# Two binder helices against Cmr5

The target is the CRISPR type III-B/RAMP module-associated protein Cmr5 from Bacteria.

Target sequence: MCGETIMSNNTMIRGLQQGRASFAYEYANQIDDKLKNKFKSLAKSFPMLVKTNGLGAAVAFLFSKKDKEMGMYKLVGDSIVEWLKKDDRYKNYGLERLTDLKSLAEGAIKLNSPEYRALTIEILAFFNWLRRFAEGLAEDKK

Starting binder: MYRIRLNAGGASPEELIKILISIDELMEKFGSEDIEVEINIADKLAKKIVKNILKEYGIEVEDD

The two are predicted to dock like this:
Amino acid sequence: MCGETIMSNNTMIRGLQQGRASFAYEYANQIDDKLKNKFKSLAKSFPMLVKTNGLGAAVAFLFSKKDKEMGMYKLVGDSIVEWLKKDDRYKNYGLERLTDLKSLAEGAIKLNSPEYRALTIEILAFFNWLRRFAEGLAEDKK
Amino acid sequence: MYRIRLNAGGASPEELIKILISIDELMEKFGSEDIEVEINIADKLAKKIVKNILKEYGIEVEDD
């Protein structure tokens, strides 16, 4: 069977959280100041959209609105795309050609049940940090 | 009742992120307990995020 890492579960879990938080900070910090409040609002609400409507519907929603609100929906969707491109764990999920929000929306509906569940968990974990940094960075403007 | 103190003066950005992760883990374990939290964090952004995390668990922190 495939080789497993020798690292402990706690070390791996903290390493994943470090990756999520570091990327989330860098991404949120680069958002244009004039969009930071709107980005914060969507980043805070997106997890509930996923939980209520499912990952596929939530991503499709972002894609359907990619040209609205000065590209803010696209910015939120791109955060997911860019994070997943950095994360080697999902290379084999049929997302090998993940390049943009459209390809993410198309790939998500083709996942089998365990893959879909794992990706949902990851995106929620990522947004747990993204929303916190987005909120903190928007509050600095006051 | 539990008492939690958070001290993070002079930490690097990487160390601050590790502290935020530790606080989130701590709140997951003890967030429903009767606790008091005292924070002393120099970095303004990190302090705001810690306070927001605590608020998610119903804990308000005075900073004055």

Every structure, contact and ranking below was computed, not measured, so whether any of these designs really binds is unknown.

## Helix 1 beside the target's Ser22 and Arg14

The first round took the starting design as its baseline and made two replacements in the binder's helix 1: methionine in place of Glu14, and glutamate in place of Ile17. Glu14 had only grazed the target's Gln18, while Ile17 had packed against the target's Ser22. The pair ranked far lower than the baseline in the predictions, so the starting design stayed. The model could not place either new side chain with confidence. Glutamate probably put a charge where a greasy side chain had been, but with two replacements made together the blame cannot be divided.

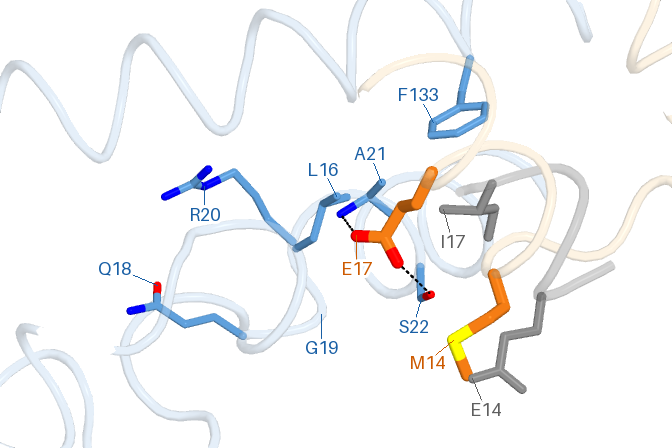
Glutamate in place of the binder's Ile17, with methionine in place of Glu14, near the target's Gln18, Ser22 and Phe133; old side chains are gray, new ones orange and target residues blue. Here and below, any dashes link polar atoms that lie close in one sampled model; a bond that most other predictions lack is treated as absent in the text.

The next round put threonine in place of the binder's Ser22, one helical turn or so further along. The serine had hydrogen-bonded to the target's Arg14. This replacement was computed to be favorable, and it became the new baseline. Yet Thr22 made only slight contact with Arg14, and the hydrogen bond was gone. The contacts therefore do not explain the gain; they suggest only that this hydrogen bond was not essential.

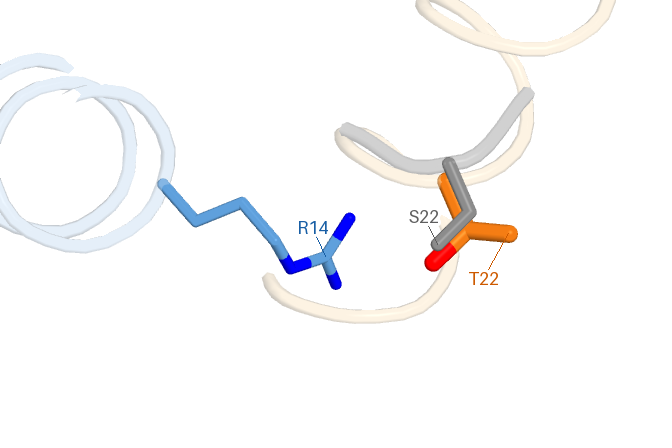
Threonine in place of the binder's Ser22, beside the target's Arg14.

## Helix 1 across Trp129 and the arginines

Isoleucine in place of Leu20 came next. Leu20 sat in the middle of helix 1 and packed on two aromatic residues of the target, Trp129 and Phe133. The ranking hardly moved, and the baseline was kept. Ile20 still packed on Trp129 but no longer on Phe133. Both side chains are greasy and of equal size, which may be why the swap was tolerated.

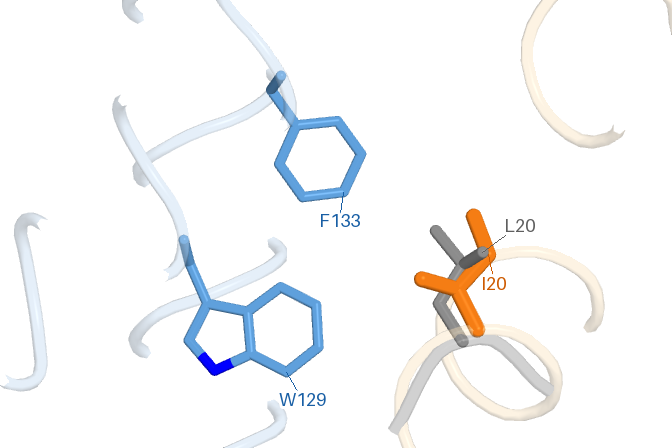
Isoleucine in place of the binder's Leu20, facing the target's Trp129 and Phe133.

Two neighboring acids changed together in the following round: asparagine in place of Asp24 and tyrosine in place of Glu25. Asp24 had packed on the target's Trp129 and formed a salt bridge with its Arg132; Glu25 had formed one with its Arg14. Together the replacements were expected to hurt badly, and the baseline stood. Neither new residue had a reliable modelled position. Both removed a negative charge that had faced an arginine, a likely cause, though this round cannot say which loss mattered.

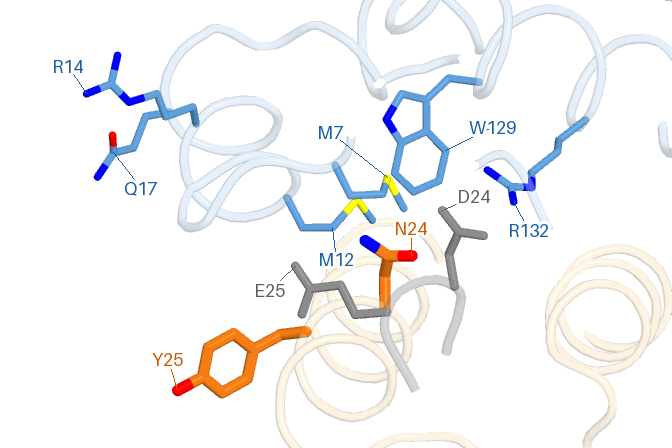
Asparagine in place of the binder's Asp24 and tyrosine in place of Glu25, near the target's Arg14, Trp129 and Arg132.

The next pair spanned both helices: leucine in place of Ile21 in helix 1, and leucine in place of Glu56 in helix 2. Ile21 had packed on the target's Gln17, Gln18 and Trp129, while Glu56 had bridged to its Arg131 and Arg132. This design ranked far lower, and the baseline did not change. Leu21 kept Gln17 and Trp129 and exchanged Gln18 for Arg14, whereas Leu56 merely brushed Arg131. Elsewhere, the binder's Pro13 and Leu16 gained packing on Tyr25, while its Asp24 lost Trp129. The missing charge at position 56 is a plausible culprit, but the two replacements were never separated.

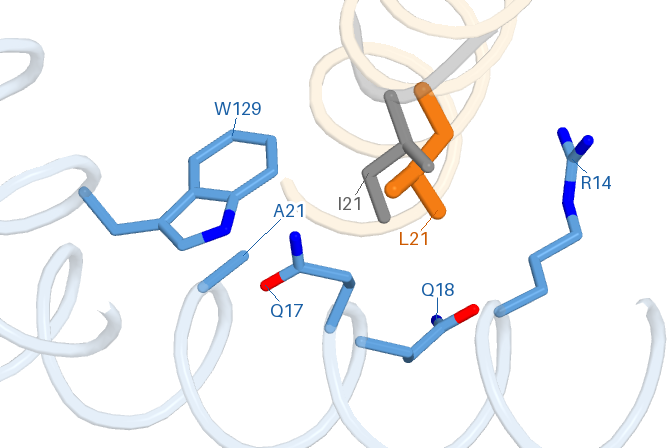
Leucine in place of the binder's Ile21, among the target's Arg14, Gln17, Gln18 and Trp129.

## From Arg14 to helix 2 on Phe133 and Arg132

Glu25 returned in the next round, with asparagine in its place, together with serine in place of Asn52 in helix 2. Glu25 still held its salt bridge to the target's Arg14; Asn52 lay at the margin, just reaching the target's Glu135. The combination was computed to be strongly unfavorable and was not carried forward. Asn25 had no lasting contact with the target, while Ser52 touched Glu135 as lightly as before. Asparagine is both shorter than glutamate and uncharged, and either difference could have mattered.

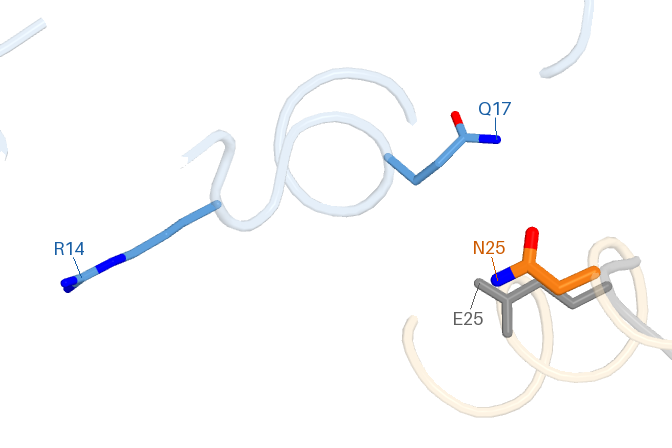
Asparagine in place of the binder's Glu25, near the target's Arg14 and Gln17.

Lysine in place of Ile49 tested the middle of helix 2, where the isoleucine had packed on the target's Phe133. The result ranked far below the baseline, which remained in place. No trustworthy position emerged for Lys49. A positive charge probably sits poorly where a greasy side chain had met an aromatic ring.

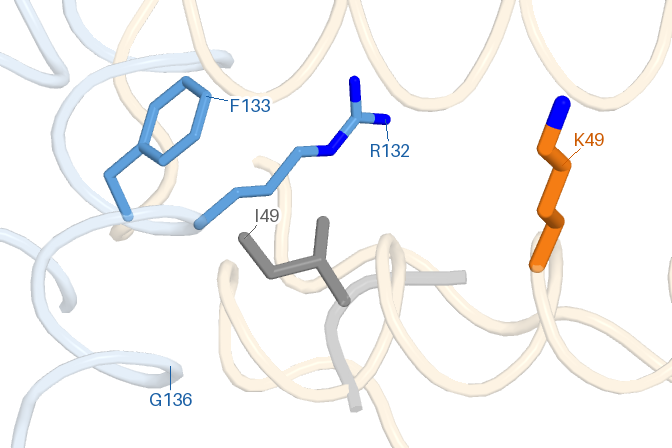
Lysine in place of the binder's Ile49, laid onto the earlier design's pose, near the target's Arg132, Phe133 and Gly136.

One turn further along helix 2, valine took the place of Ile53, which had packed on the target's Arg132. The valine design ranked higher and became the baseline. Val53 kept the packing on Arg132, so the direct contact does not account for the gain. Other contacts shifted: the binder's Pro13 now packed on the target's Tyr25, Ile17 on its Ala21 and Ile49 on its Gly136, while Asp24 lost Trp129, Leu45 lost Tyr25 and Glu56 lost its bridge to Arg132.

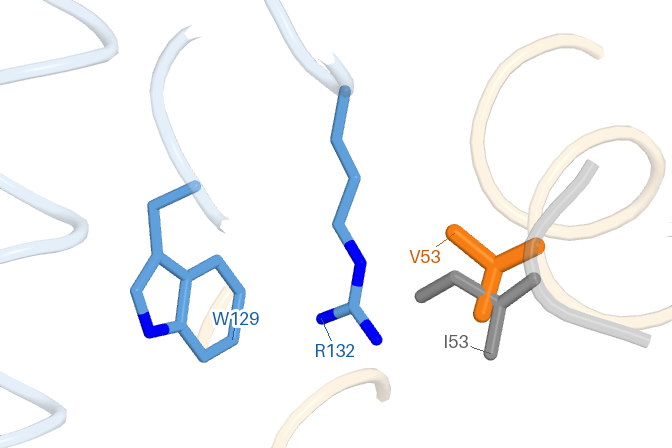
Valine in place of the binder's Ile53, beside the target's Trp129 and Arg132.

## The two ends of helix 1, at Tyr25 and Arg132

Pro13, at the start of helix 1, now packed on the target's Tyr25. Tryptophan in place of Pro13 offered that ring a much larger aromatic partner. It was expected to hurt, and the baseline held. Trp13 still packed on Tyr25, so the listed contacts leave the drop unexplained.

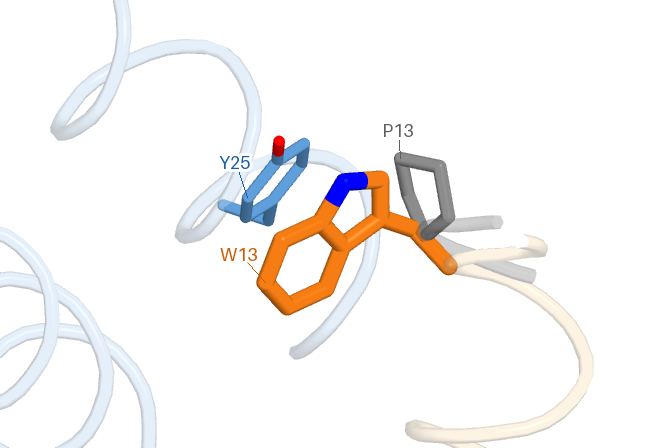
Tryptophan in place of the binder's Pro13, beside the target's Tyr25.

Toward the other end of the helix, valine in place of Asp24 was tried alone. The aspartate's remaining contact was its salt bridge with the target's Arg132. Without it, the design fell far down the predicted ranking, and Asp24 was retained. Val24 could not be placed reliably. Valine carries no charge to answer the arginine, which probably explains much of the loss.

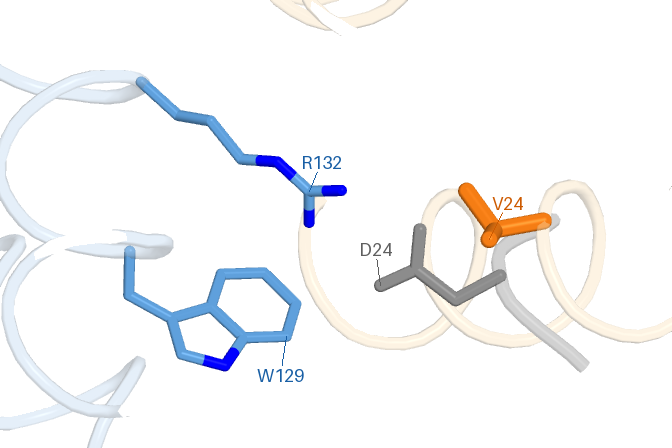
Valine in place of the binder's Asp24, laid onto the earlier design's pose, near the target's Trp129 and Arg132.

## Between the helices, at Arg14 and Tyr25

Two replacements then came together: arginine in place of Lys18 in helix 1, and histidine in place of Ala46 in helix 2. Lys18 had only skimmed the target's Gln18, and Ala46 had no steady contact with the target. The pair was computed to be favorable and formed the new baseline. His46 hydrogen-bonded to the target's Tyr25, on which the binder's Leu16 now packed too; Arg18 made slight contact with the target's Arg14. Lys48 gave up its contacts with Gly136 and Ala138. A polar side chain able to reach Tyr25 is the likelier source of the gain, but Arg18 was never tested apart from it.

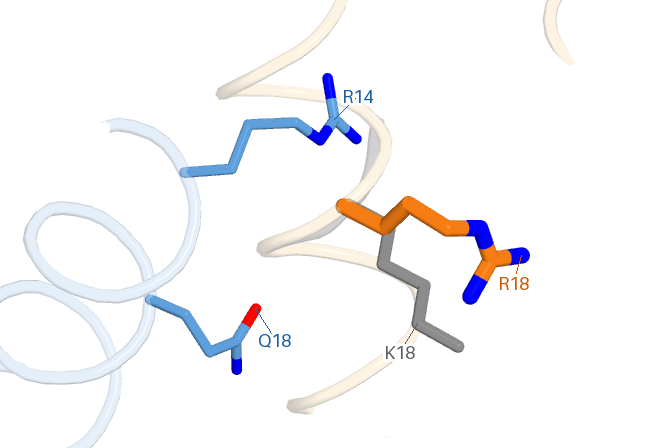
Arginine in place of the binder's Lys18, near the target's Arg14 and Gln18.

## Binder positions away from the target

Alanine in place of Leu26 altered a helix 1 residue with no steady contact with the target. The predicted ranking stayed about level, and the baseline was unchanged. Ala26 made no contact either, which fits a position that does not take part in the interface.

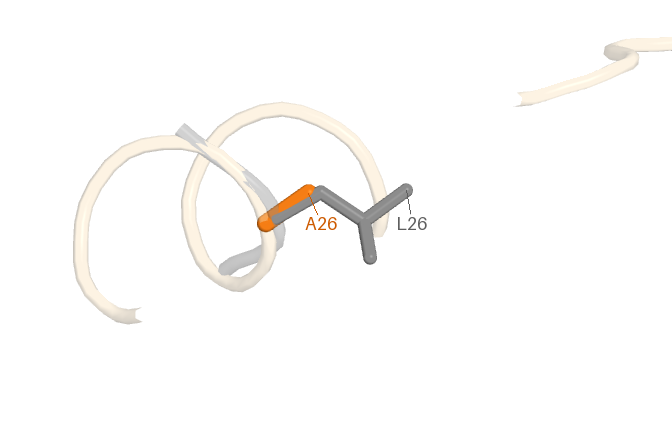
Alanine in place of the binder's Leu26, with no target residue close enough to be drawn.

Serine in place of Met1, in the loop at the binder's beginning, likewise started from a residue that touched nothing on the target. It made no real difference to the ranking, so the baseline stayed. Ser1 was equally remote. Leu45 lost its packing on the target's Gly136, apparently without consequence.

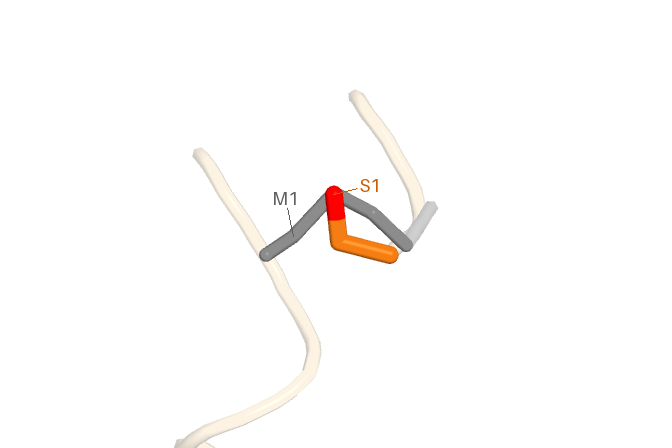
Serine in place of the binder's Met1, with no target residue close enough to be drawn.

## Back to Tyr25 and Arg132

Tyrosine in place of Phe30 was combined with phenylalanine in place of His46. Phe30 had no steady contact with the target; His46 held the hydrogen bond to Tyr25. The double replacement ranked lower, and the histidine was kept. Phe46 packed on Tyr25 but made no hydrogen bond, and the binder's Leu16 lost Tyr25, even as Lys48 recovered its contacts with Gly136 and Ala138. This hints that polarity at position 46 matters, with Tyr30 as a possible contributor.

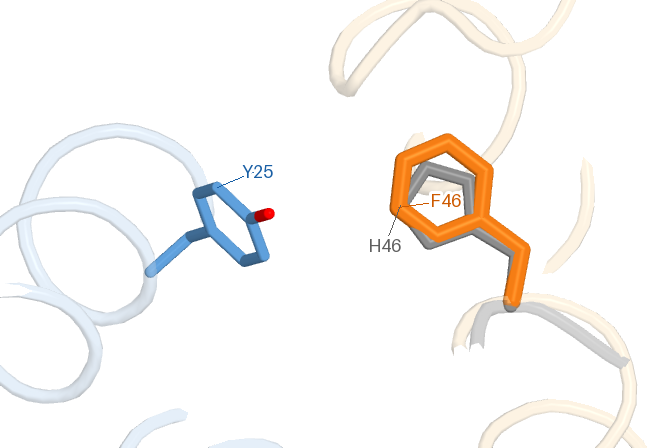
Phenylalanine in place of the binder's His46, beside the target's Tyr25.

Asp24, still bridged to the target's Arg132, was next replaced by phenylalanine. The change was computed to be strongly unfavorable, leaving the baseline as it was. Phe24 had no dependable position. Like valine, phenylalanine is uncharged, so the same inference holds: greasy bulk does not make up for the lost acid.

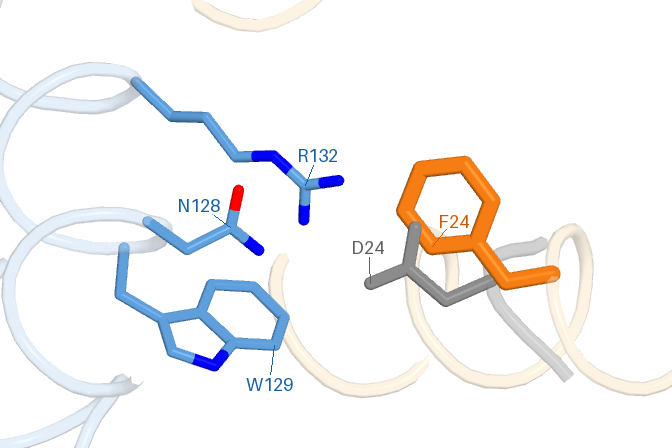
Phenylalanine in place of the binder's Asp24, laid onto the earlier design's pose, near the target's Asn128, Trp129 and Arg132.

## Strand 1, then Arg14 and Tyr25

Leucine in place of Ile4 altered strand 1, at a position with no steady target contact. The two designs ranked about equally, and the baseline was kept. Leu4 stayed clear of the target as well, and it is a greasy residue of the same size, so little change would be expected.

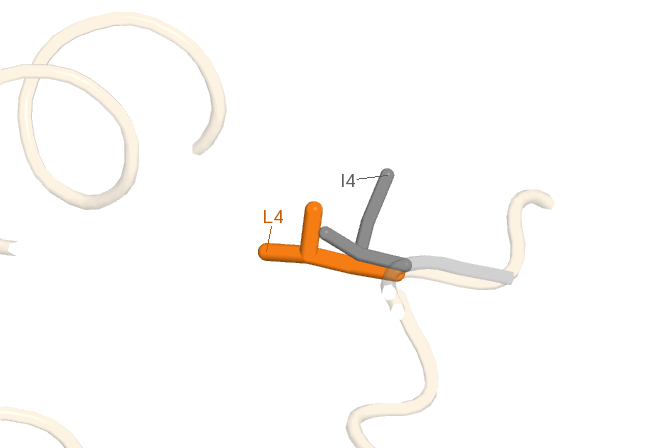
Leucine in place of the binder's Ile4, with no target residue close enough to be drawn.

Glutamine in place of Glu25 removed the charge but nearly preserved the size. Glu25 had both packed on the target's Arg14 and bridged to it. The ranking was essentially unchanged, and Glu25 stayed. Gln25 only lightly touched Arg14. The charge here therefore seems dispensable, at least when a side chain of similar length replaces it.

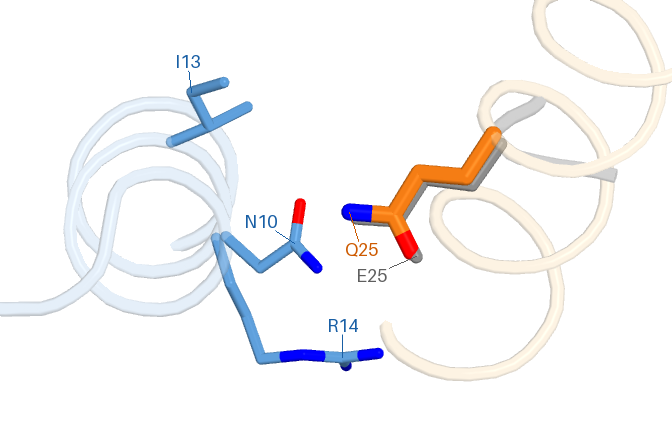
Glutamine in place of the binder's Glu25, near the target's Asn10, Ile13 and Arg14.

Isoleucine in place of Pro13 revisited the residue packed on the target's Tyr25. It ranked far lower, and the proline was kept. Ile13 had no position the model could support. Since a modest greasy residue did worse than bulky tryptophan, size alone is a poor explanation; proline's rigidity at the start of the helix may matter.

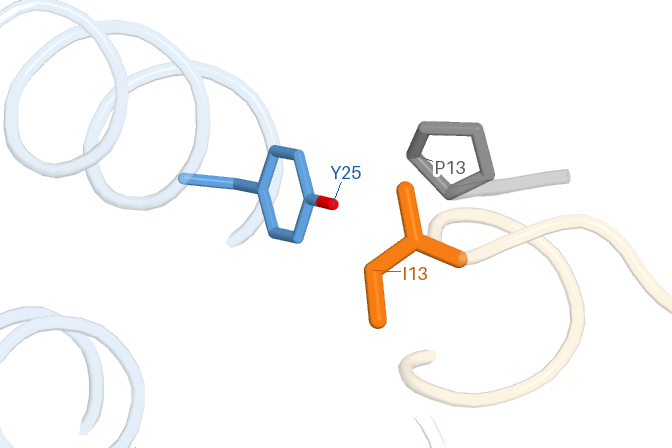
Isoleucine in place of the binder's Pro13, laid onto the earlier design's pose, beside the target's Tyr25.

## The whole interface

The best design overall was the baseline set by Arg18 and His46, which also carried Thr22 and Val53. It ranked far higher than the starting design in the predictions, and its modelled interface was confident.

Final binder: MYRIRLNAGGASPEELIRILITIDELMEKFGSEDIEVEINIADKLHKKIVKNVLKEYGIEVEDD

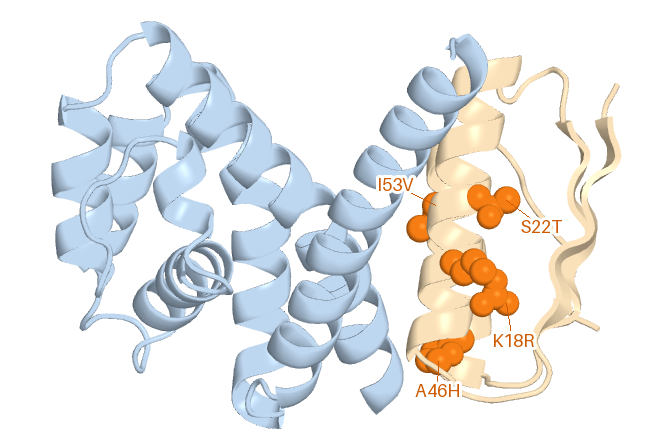
The whole final complex, with the target in pale blue, the binder in pale orange and the side chains that differ from the start as orange spheres.

## What this target wants from a binder

The predictions favor two helices that set greasy side chains against the target's Trp129 and Phe133, with acids facing its arginines. In helix 1, position 20 should be greasy, and leucine and isoleucine served about equally. Position 24 is the clearest demand: keep aspartate opposite Arg132, since valine and phenylalanine each failed there alone in the predictions. Position 25 is more forgiving, accepting glutamine for glutamate; asparagine and tyrosine fared badly, but only alongside other changes. Proline is favored at position 13, beside Tyr25, over both tryptophan and isoleucine.

In helix 2, position 49 should stay greasy against Phe133, and lysine is to be avoided. Valine is preferred to isoleucine at position 53, against Arg132. Histidine at position 46 looks useful for its hydrogen bond to Tyr25, although it was only ever changed together with another residue. The same caution covers keeping isoleucine at position 17 and glutamate at position 56, where the losses came in pairs. Threonine at position 22 is favored for reasons the contacts do not show. Positions 1, 4 and 26 lie away from the target, and the single changes tried there made little predicted difference.